# Nanobody variants against a Dethiosulfovibrio cupin

The target is the Cupin 2 conserved barrel domain protein from Dethiosulfovibrio.

Target sequence: MKDLFVDYSGVRPRLDNGDMVQKVLARGGKLMLAETAFPKKGAVLPDHSHDHEQVTYMVKGRLLFSVEGVRREIGPGDSVYIPANAVHGARVLEDGTVAVDAFTPQREDFLE

Starting nanobody, numbered sequentially along the chain: EVQLVESGGGLVQAGGSLRLSCVASGIISRHSILAWYRQPPGNERDWVATISPKGSTDADSVKGRFTVSRDNAKNTLYLQMNSLEPEDTATYYCWDQSNNIWGQGTLVTVSS

A model of the two together, with the target as the first chain:
């Protein structure tokens, strides 16, 4: 049985590769929340797509974010909607940048 | 850890076909999101096609001509390239988006 409440201090990264640290937060049913931290300015998340819809919320730092070729700098409090299969990517503009992503359906690939 | 190795590149005349393979050294989950990219000479790496658990999508520049597929029993991602044009000349890379793992690439040259 998956817990409804997630204690952040107990969350381990699902991916940690020097350029980004990704953690799965609360999830259930058709929803998943994940956190991505970028330690270093200059890291690039390549243009990519997936069949999950996504909303990204900026916790801190700054990204140059692109969706289907439209580019915007986004910072704390900003959010972005990424439709299913839309090509999107980002460049990290500040050390210690943190974003949170909501997905529907859940990213089952993050649970393996 | 898991490594990806592309093969099947080579020289082909315009109008011809090639099938690229990307073999993983470990098991590719059915949930994995896998993709092909290409880097034309002197240019940036461009997204070509993605295969997600529920289907695939491809770039407008290759739509109708290229087909991405996977064989989970062989841990292999494929790119069937038909009606090749000189503009398709590039080094082709496979990418495991879920784990952020790239292959080393295979060169495709399309002559007029």
């Amino acid at each position: 049985m998956k817990d409804l409440f997630v204690d952040y201090s107990g969350v381990r990264p699902r991916l940690d590769n020097g350029d980004m640290v990704q953690k799965v937060l609360a999830r259930g049913g058709k929803l998943m929340l994940a956190e991505t931290a970028f330690p270093k300015k200059g890291a690039v998340l390549p243009d990519h797509s997936h069949d999950h819809e996504q909303v990204t919320y900026m916790v801190k730092g700054r990204l140059l974010f692109s969706v289907e070729g439209v580019r915007r700098e986004i910072g704390p409090g900003d959010s972005v909607y990424i439709p299913a299969n839309a090509v999107h990517g980002a460049r990290v503009l500040e050390d210690g940048t943190v974003a949170v992503d909501a997905f529907t359906p859940q990213r089952e690939d993050f649970l393996e | 850890e898991v490594q990806l190795v592309e093969s099947g590149g080579g020289l082909v005349q315009a109008g011809g076909s090639l099938r690229l393979s990307c073999v993983a050294s470990g098991i590719i989950s059915r949930h994995s999101i896998l993709a092909w990219y290409r880097q034309p000479p002197g240019n940036e790496r461009d997204w070509v096609a993605t295969i997600s658990p529920k289907g695939s999508t491809d770039a407008d520049s290759v739509k109708g001509r290229f087909t991405v597929s996977r064989d989970n029993a062989k841990n292999t991602l494929y790119l069937q390239m038909n009606s090749l044009e000189p503009e398709d000349t590039a080094t082709y890379y496979c990418w495991d988006q879920s784990n952020n793992i790239w292959g080393q690439g295979t060169l495709v040259t399309v002559s007029s």

All structures and binding effects described here come from computation, not from measurement.

## P53L

The binder's Pro53, in CDR2, only grazes the target's Asp51. Replacing it with leucine is expected to hurt. Leu53 finds no lasting partner, and its neighbours Ser52 and Lys54 lose contacts with Asp51. Proline's rigid ring may help shape this loop.

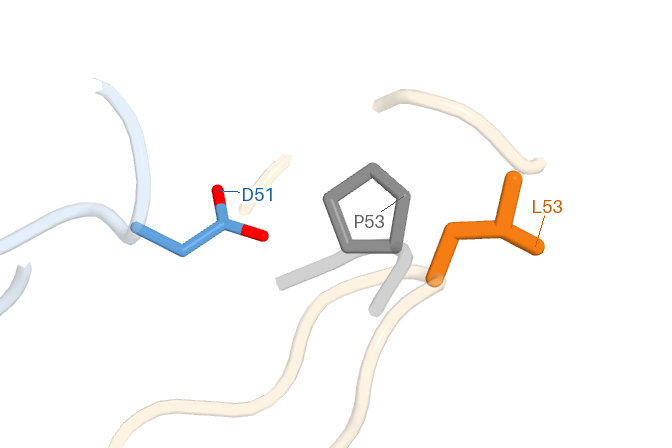
P53L near Asp51, with the old side chain gray, the new one orange and target residues blue. In every panel, a dashed line is a polar contact in that particular model; a bond that most other predictions lack is treated as absent in the text.

## S29D, K54S and N99F

Ser29 in CDR1 hydrogen-bonds to the target's Glu112. Lys54 rests against the target's Asp51 and bonds to it through its backbone, while Asn99 in CDR3 brushes the target's Arg14 and Leu15. Together, the replacements are expected to hurt badly. No reliable binding arrangement emerges, so contacts cannot explain the result.

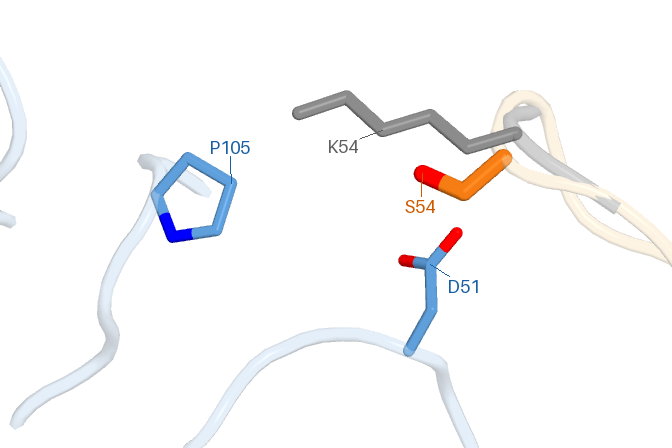
K54S overlaid on the template's pose, with target Asp51 and Pro105.

## I33V, T50I and S52V

The binder's Ile33 lies against the target's Asp109, Thr50 hydrogen-bonds to the target's Ser49, and Ser52 contacts the target's Asp51. This variant is expected to hurt greatly, and its placement is uncertain. Removing two hydroxyls beside a polar target loop may contribute.

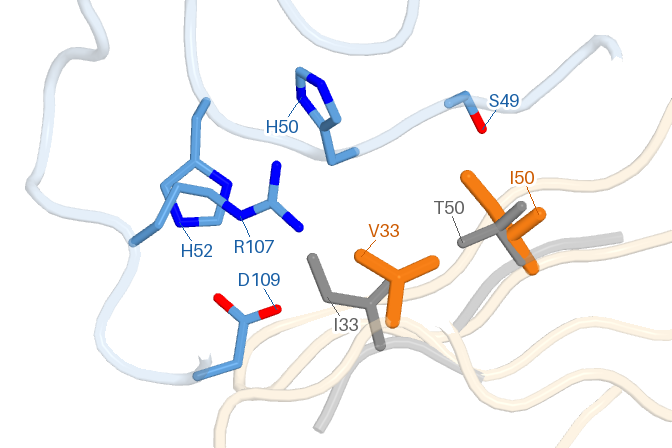
I33V and T50I overlaid on the template's pose, with target Ser49, His50 and Asp109.

## P53R

Arginine now replaces the binder's Pro53, at the edge of the target's Asp51. It is expected to hurt. Despite its positive charge, Arg53 makes no steady contact. The Ser52 and Lys54 contacts disappear as they do with leucine, along with Thr50's bond to the target's Ser49, again suggesting that loop shape matters.

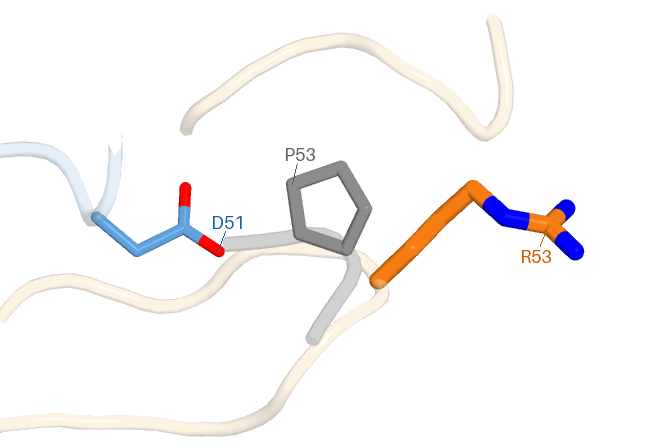
P53R beside the target's Asp51.

## S98W

Ser98 in CDR3 nestles against the target's Asp109 and hydrogen-bonds to it, while its backbone bonds to the target's Arg14. Tryptophan here is expected to hurt severely. The complex cannot be modelled with confidence, but a bulky indole probably fits poorly where a small hydroxyl sits.

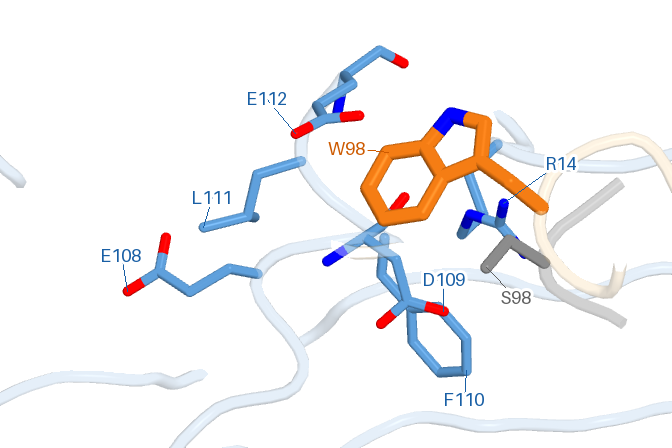
S98W overlaid on the template's pose, with target Arg14 and residues Glu108 to Glu112.

## S32R, I33V and P53G

The binder's Ser32 skims the target's Asp109, Ile33 leans on that same residue, and Pro53 grazes the target's Asp51. The combination is expected to hurt considerably. Arg32 gains a salt bridge to the target's Glu112 and Val33 meets the target's His50, but the binder's His31 loses Glu112 and Ser52 loses Asp51. Glycine may loosen CDR2, though its effect is not isolated.

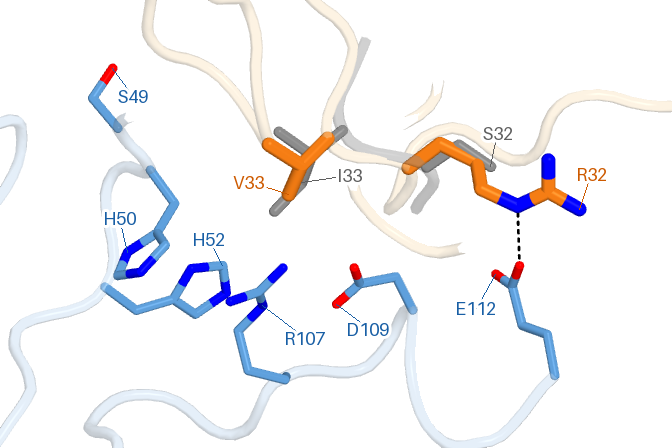
I33V and S32R with target His50, Asp109 and Glu112.

## I33N, W95Y and Q97E

The binder's Ile33 touches the target's Asp109. In CDR3, Trp95 covers the target's Pro46 and His48, while Gln97 lies against His48 and hydrogen-bonds to the target's Arg107 and Ser49 backbone. These replacements are expected to hurt a great deal.

Asn33 bonds to the Ser49 backbone, and Glu97 bonds to His48 and forms a salt bridge with Arg107. However, Glu97 also brings negative charge close to Asp109, and the smaller Tyr95 no longer reaches His48. Repulsion and lost packing may outweigh the new bonds.

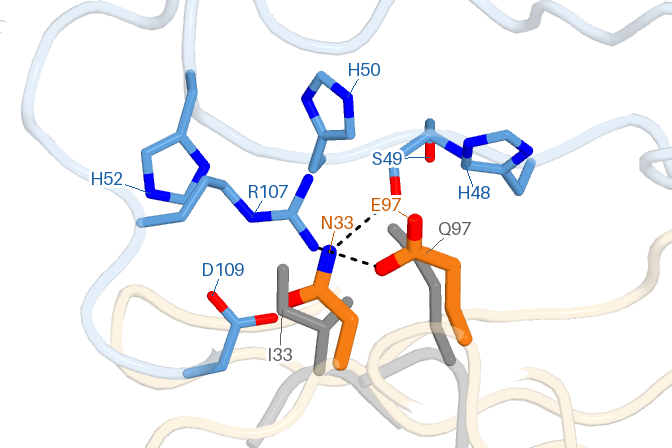
Q97E and I33N with target His48, Ser49, Arg107 and Asp109.

## S29G, S32I and Q97R

The binder's Ser29 bonds to the target's Glu112, Ser32 skims Asp109, and Gln97 engages His48, Ser49 and Arg107. Changing all three is expected to hurt heavily. With no dependable model of the complex, a lost hydroxyl at 29 and repulsion between Arg97 and the target's Arg107 remain only possible causes.

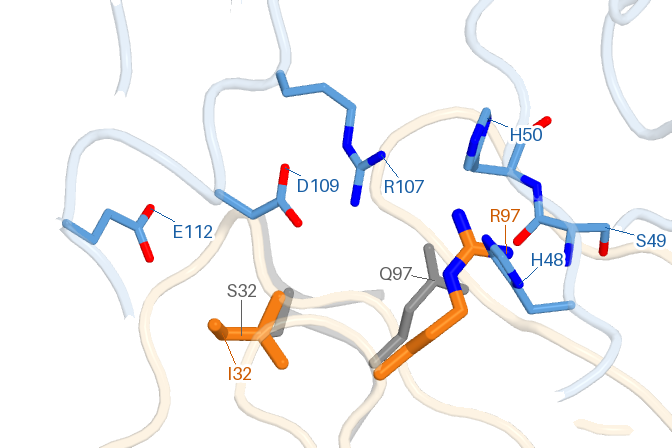
Q97R and S32I overlaid on the template's pose, with target His48, Arg107 and Asp109.

## K54L

The binder's Lys54 lies along the target's Asp51 and bonds to it through its backbone. Leucine alone is expected to hurt sharply. It still touches Asp51, but the backbone bond is gone. An acidic neighbour probably prefers a flexible, positive side chain to a branched hydrocarbon.

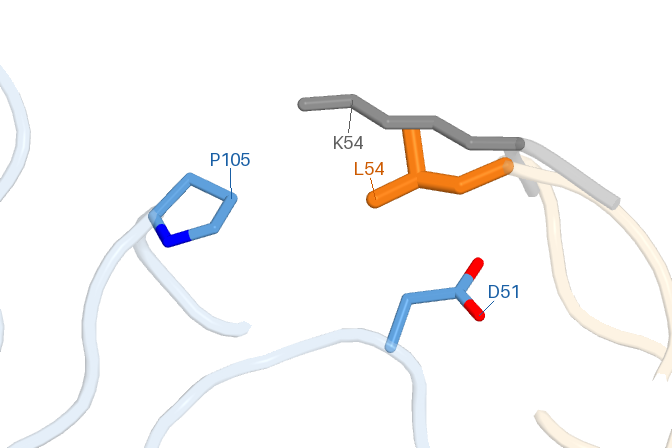
K54L with target Asp51 and Pro105.

## S29D

Aspartate replaces the binder's Ser29, which hydrogen-bonds to the target's Glu112. On its own, this is expected to hurt. Asp29 hardly reaches Glu112, and the binder's His31 loses that contact too, although Thr57 gains a bond to the target's Ser49. Two carboxylates likely keep apart.

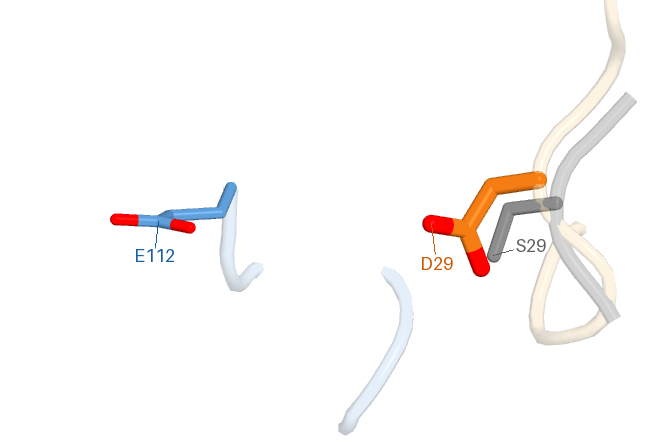
S29D near the target's Glu112.

## S29E

The same binder serine, bonded to the target's Glu112, becomes glutamate. This is expected to hurt markedly. Glu29 sits against Glu112, putting like charges together, and CDR2 loses contacts with the target's Ser49 and Asp51. The longer acid may force the repulsion that aspartate partly escapes.

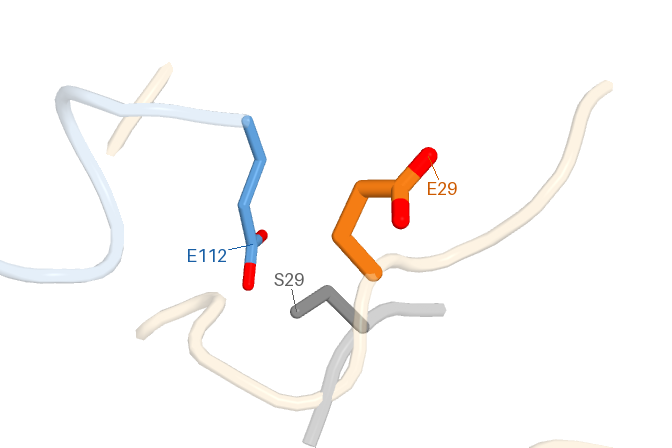
S29E with the target's Glu112.

## N100F

Asn100 in CDR3 makes only glancing contact with the target's Leu15 and Asn17. Phenylalanine is expected to help. Its ring settles against the target's Leu15, Met20 and Leu45, and the binder's Thr57 gains a bond to the target's Ser49. Covering this hydrophobic patch, which asparagine leaves largely unused, probably explains the gain. This variant becomes the template.

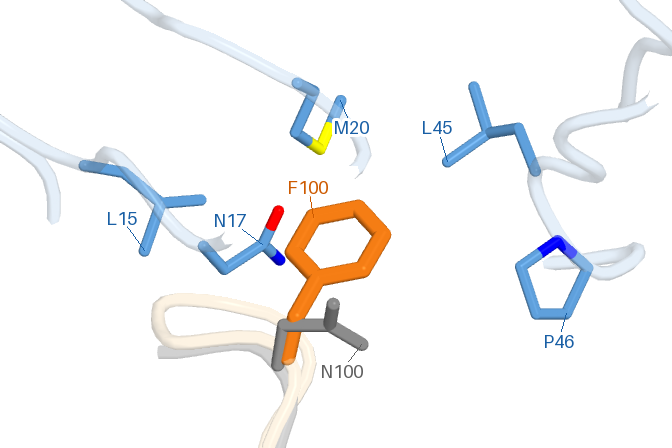
N100F with target Leu15, Met20 and Leu45.

## S32H, K54R and T57V

In the template, Ser32 skims the target's Asp109 and Lys54 holds the target's Asp51. Thr57 bonds to the target's Ser49 and touches its Asn85. Together, these replacements are expected to help.

Arg54 keeps the backbone bond to Asp51, adds a salt bridge with it, hydrogen-bonds to the target's His52 and reaches its Pro105. His32 makes only light contacts, Val57 keeps Asn85 but loses Ser49, and the binder's Ile33 shifts from Asp109 to the target's His50. Arginine's broad, charged tip is a plausible source of the gain, but it is not tested separately against lysine. All three enter the template.

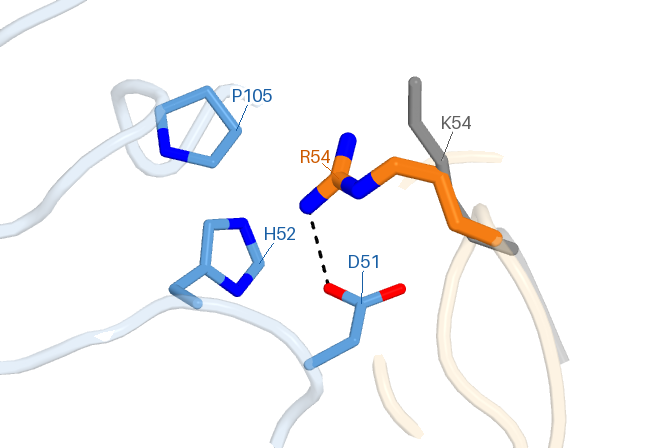
K54R with target Asp51, His52 and Pro105.

## Q97L

The template's Gln97 rests on the target's His48 and hydrogen-bonds to the backbone of its Ser49. Leucine is expected to hurt. It preserves the His48 contact but cannot make the bond, suggesting that this site needs a polar group as well as bulk.

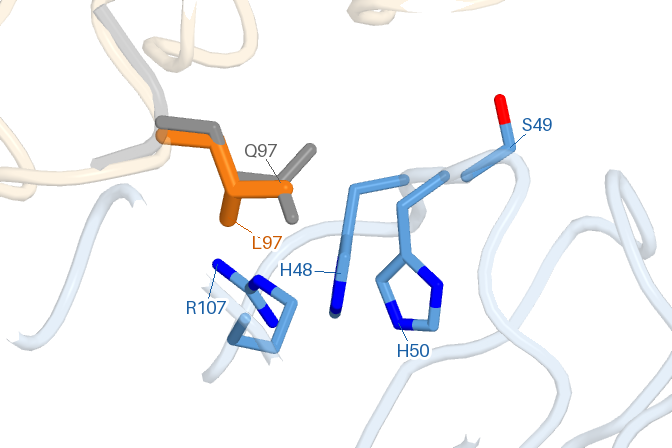
Q97L with target His48, Ser49 and Arg107.

## N99R

The binder's Asn99 brushes the target's Arg14 and Leu15. Arginine here is expected to help. Arg99 itself only grazes Leu15, while the neighbouring Phe100 gains contact with the target's Pro46. The contacts give no clear explanation, though the ring may sit better. N99R joins the template.

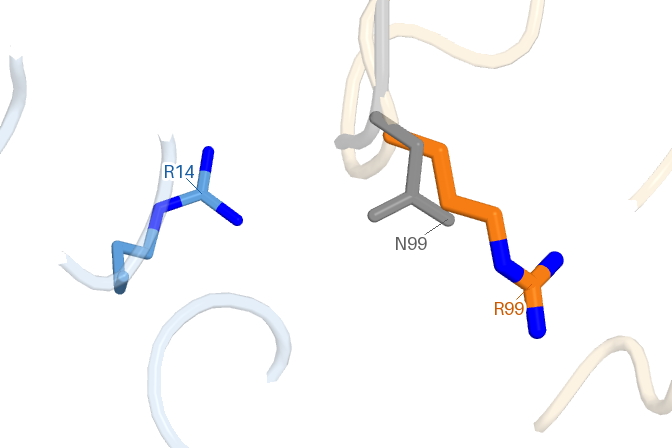
N99R near the target's Arg14.

## R54Y

The template's Arg54 forms a salt bridge and a backbone bond with the target's Asp51, and also engages its His52 and Pro105. Switching to tyrosine is expected to hurt. Tyr54 retains the backbone bond and packing at Asp51 but loses the rest. Added contacts from the binder's Tyr37 and Pro53 apparently cannot make up for arginine's charge and reach.

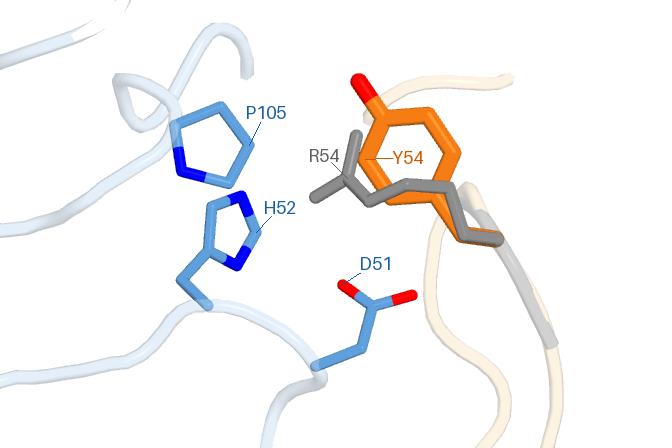
R54Y with target Asp51, His52 and Pro105.

## T50S, R54I and S98P

The binder's Thr50 bonds to the target's Ser49, Arg54 engages Asp51, His52 and Pro105, and Ser98 bonds to Arg14 and Asp109. This variant is expected to hurt substantially. Ser50 scarcely meets Ser49, Ile54 keeps only packing against Asp51, and Pro98 retains the Arg14 bond but loses the one to Asp109. The binder's Ser52 also releases Asp51. The combined loss of polar contacts is the likely cause.

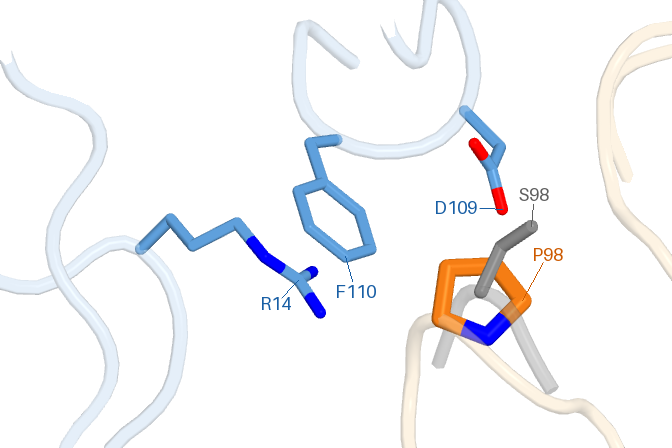
S98P with target Arg14, Asp109 and Phe110.

## The final design

The best design carries S32H, K54R, T57V, N99R and N100F. It is predicted to bind far better than the starting nanobody, and its interface is modelled with confidence.

Final sequence: EVQLVESGGGLVQAGGSLRLSCVASGIISRHHILAWYRQPPGNERDWVATISPRGSVDADSVKGRFTVSRDNAKNTLYLQMNSLEPEDTATYYCWDQSRFIWGQGTLVTVSS

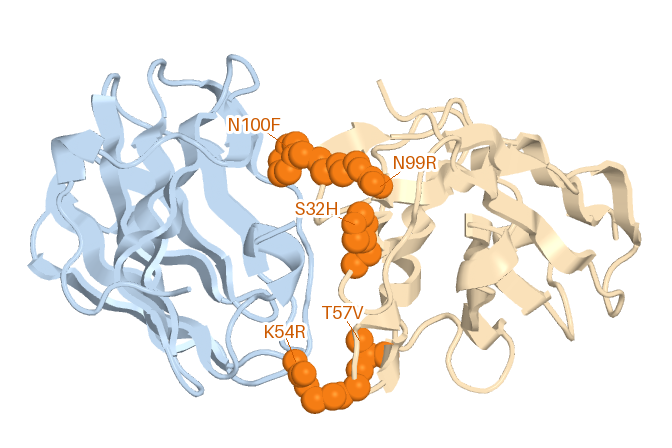
The final complex, with the target pale blue, the binder pale orange and side chains that differ from the start as orange spheres.

## What this target wants from a binder

The predictions favor a large hydrophobic ring at binder position 100, covering the target's Leu15, Met20, Leu45 and Pro46. Binder tryptophans 95 and 102 also contact Pro46, while the framework's Tyr37 bonds to the target's Asp47 backbone and Trp47 lies against its Val87. Arginine is favored at binder position 99, for less clear reasons.

Along the target's loop from His48 to His52, the predictions favor polar partners: a long, positive side chain at 54 for Asp51, a neutral amide at 97, and the hydroxyl-bearing Thr50 and Ser52. Proline at 53 appears to support this arrangement. Near the target's acidic Asp109 and Glu112, small hydrogen-bond donors suit positions 29 and 98, aided in the final model by binder histidines 31 and 32.

The predictions argue against acids at 29, bulk at 98, uncharged replacements at 54, a purely hydrophobic side chain at 97, and exchanging Pro53 for a larger residue.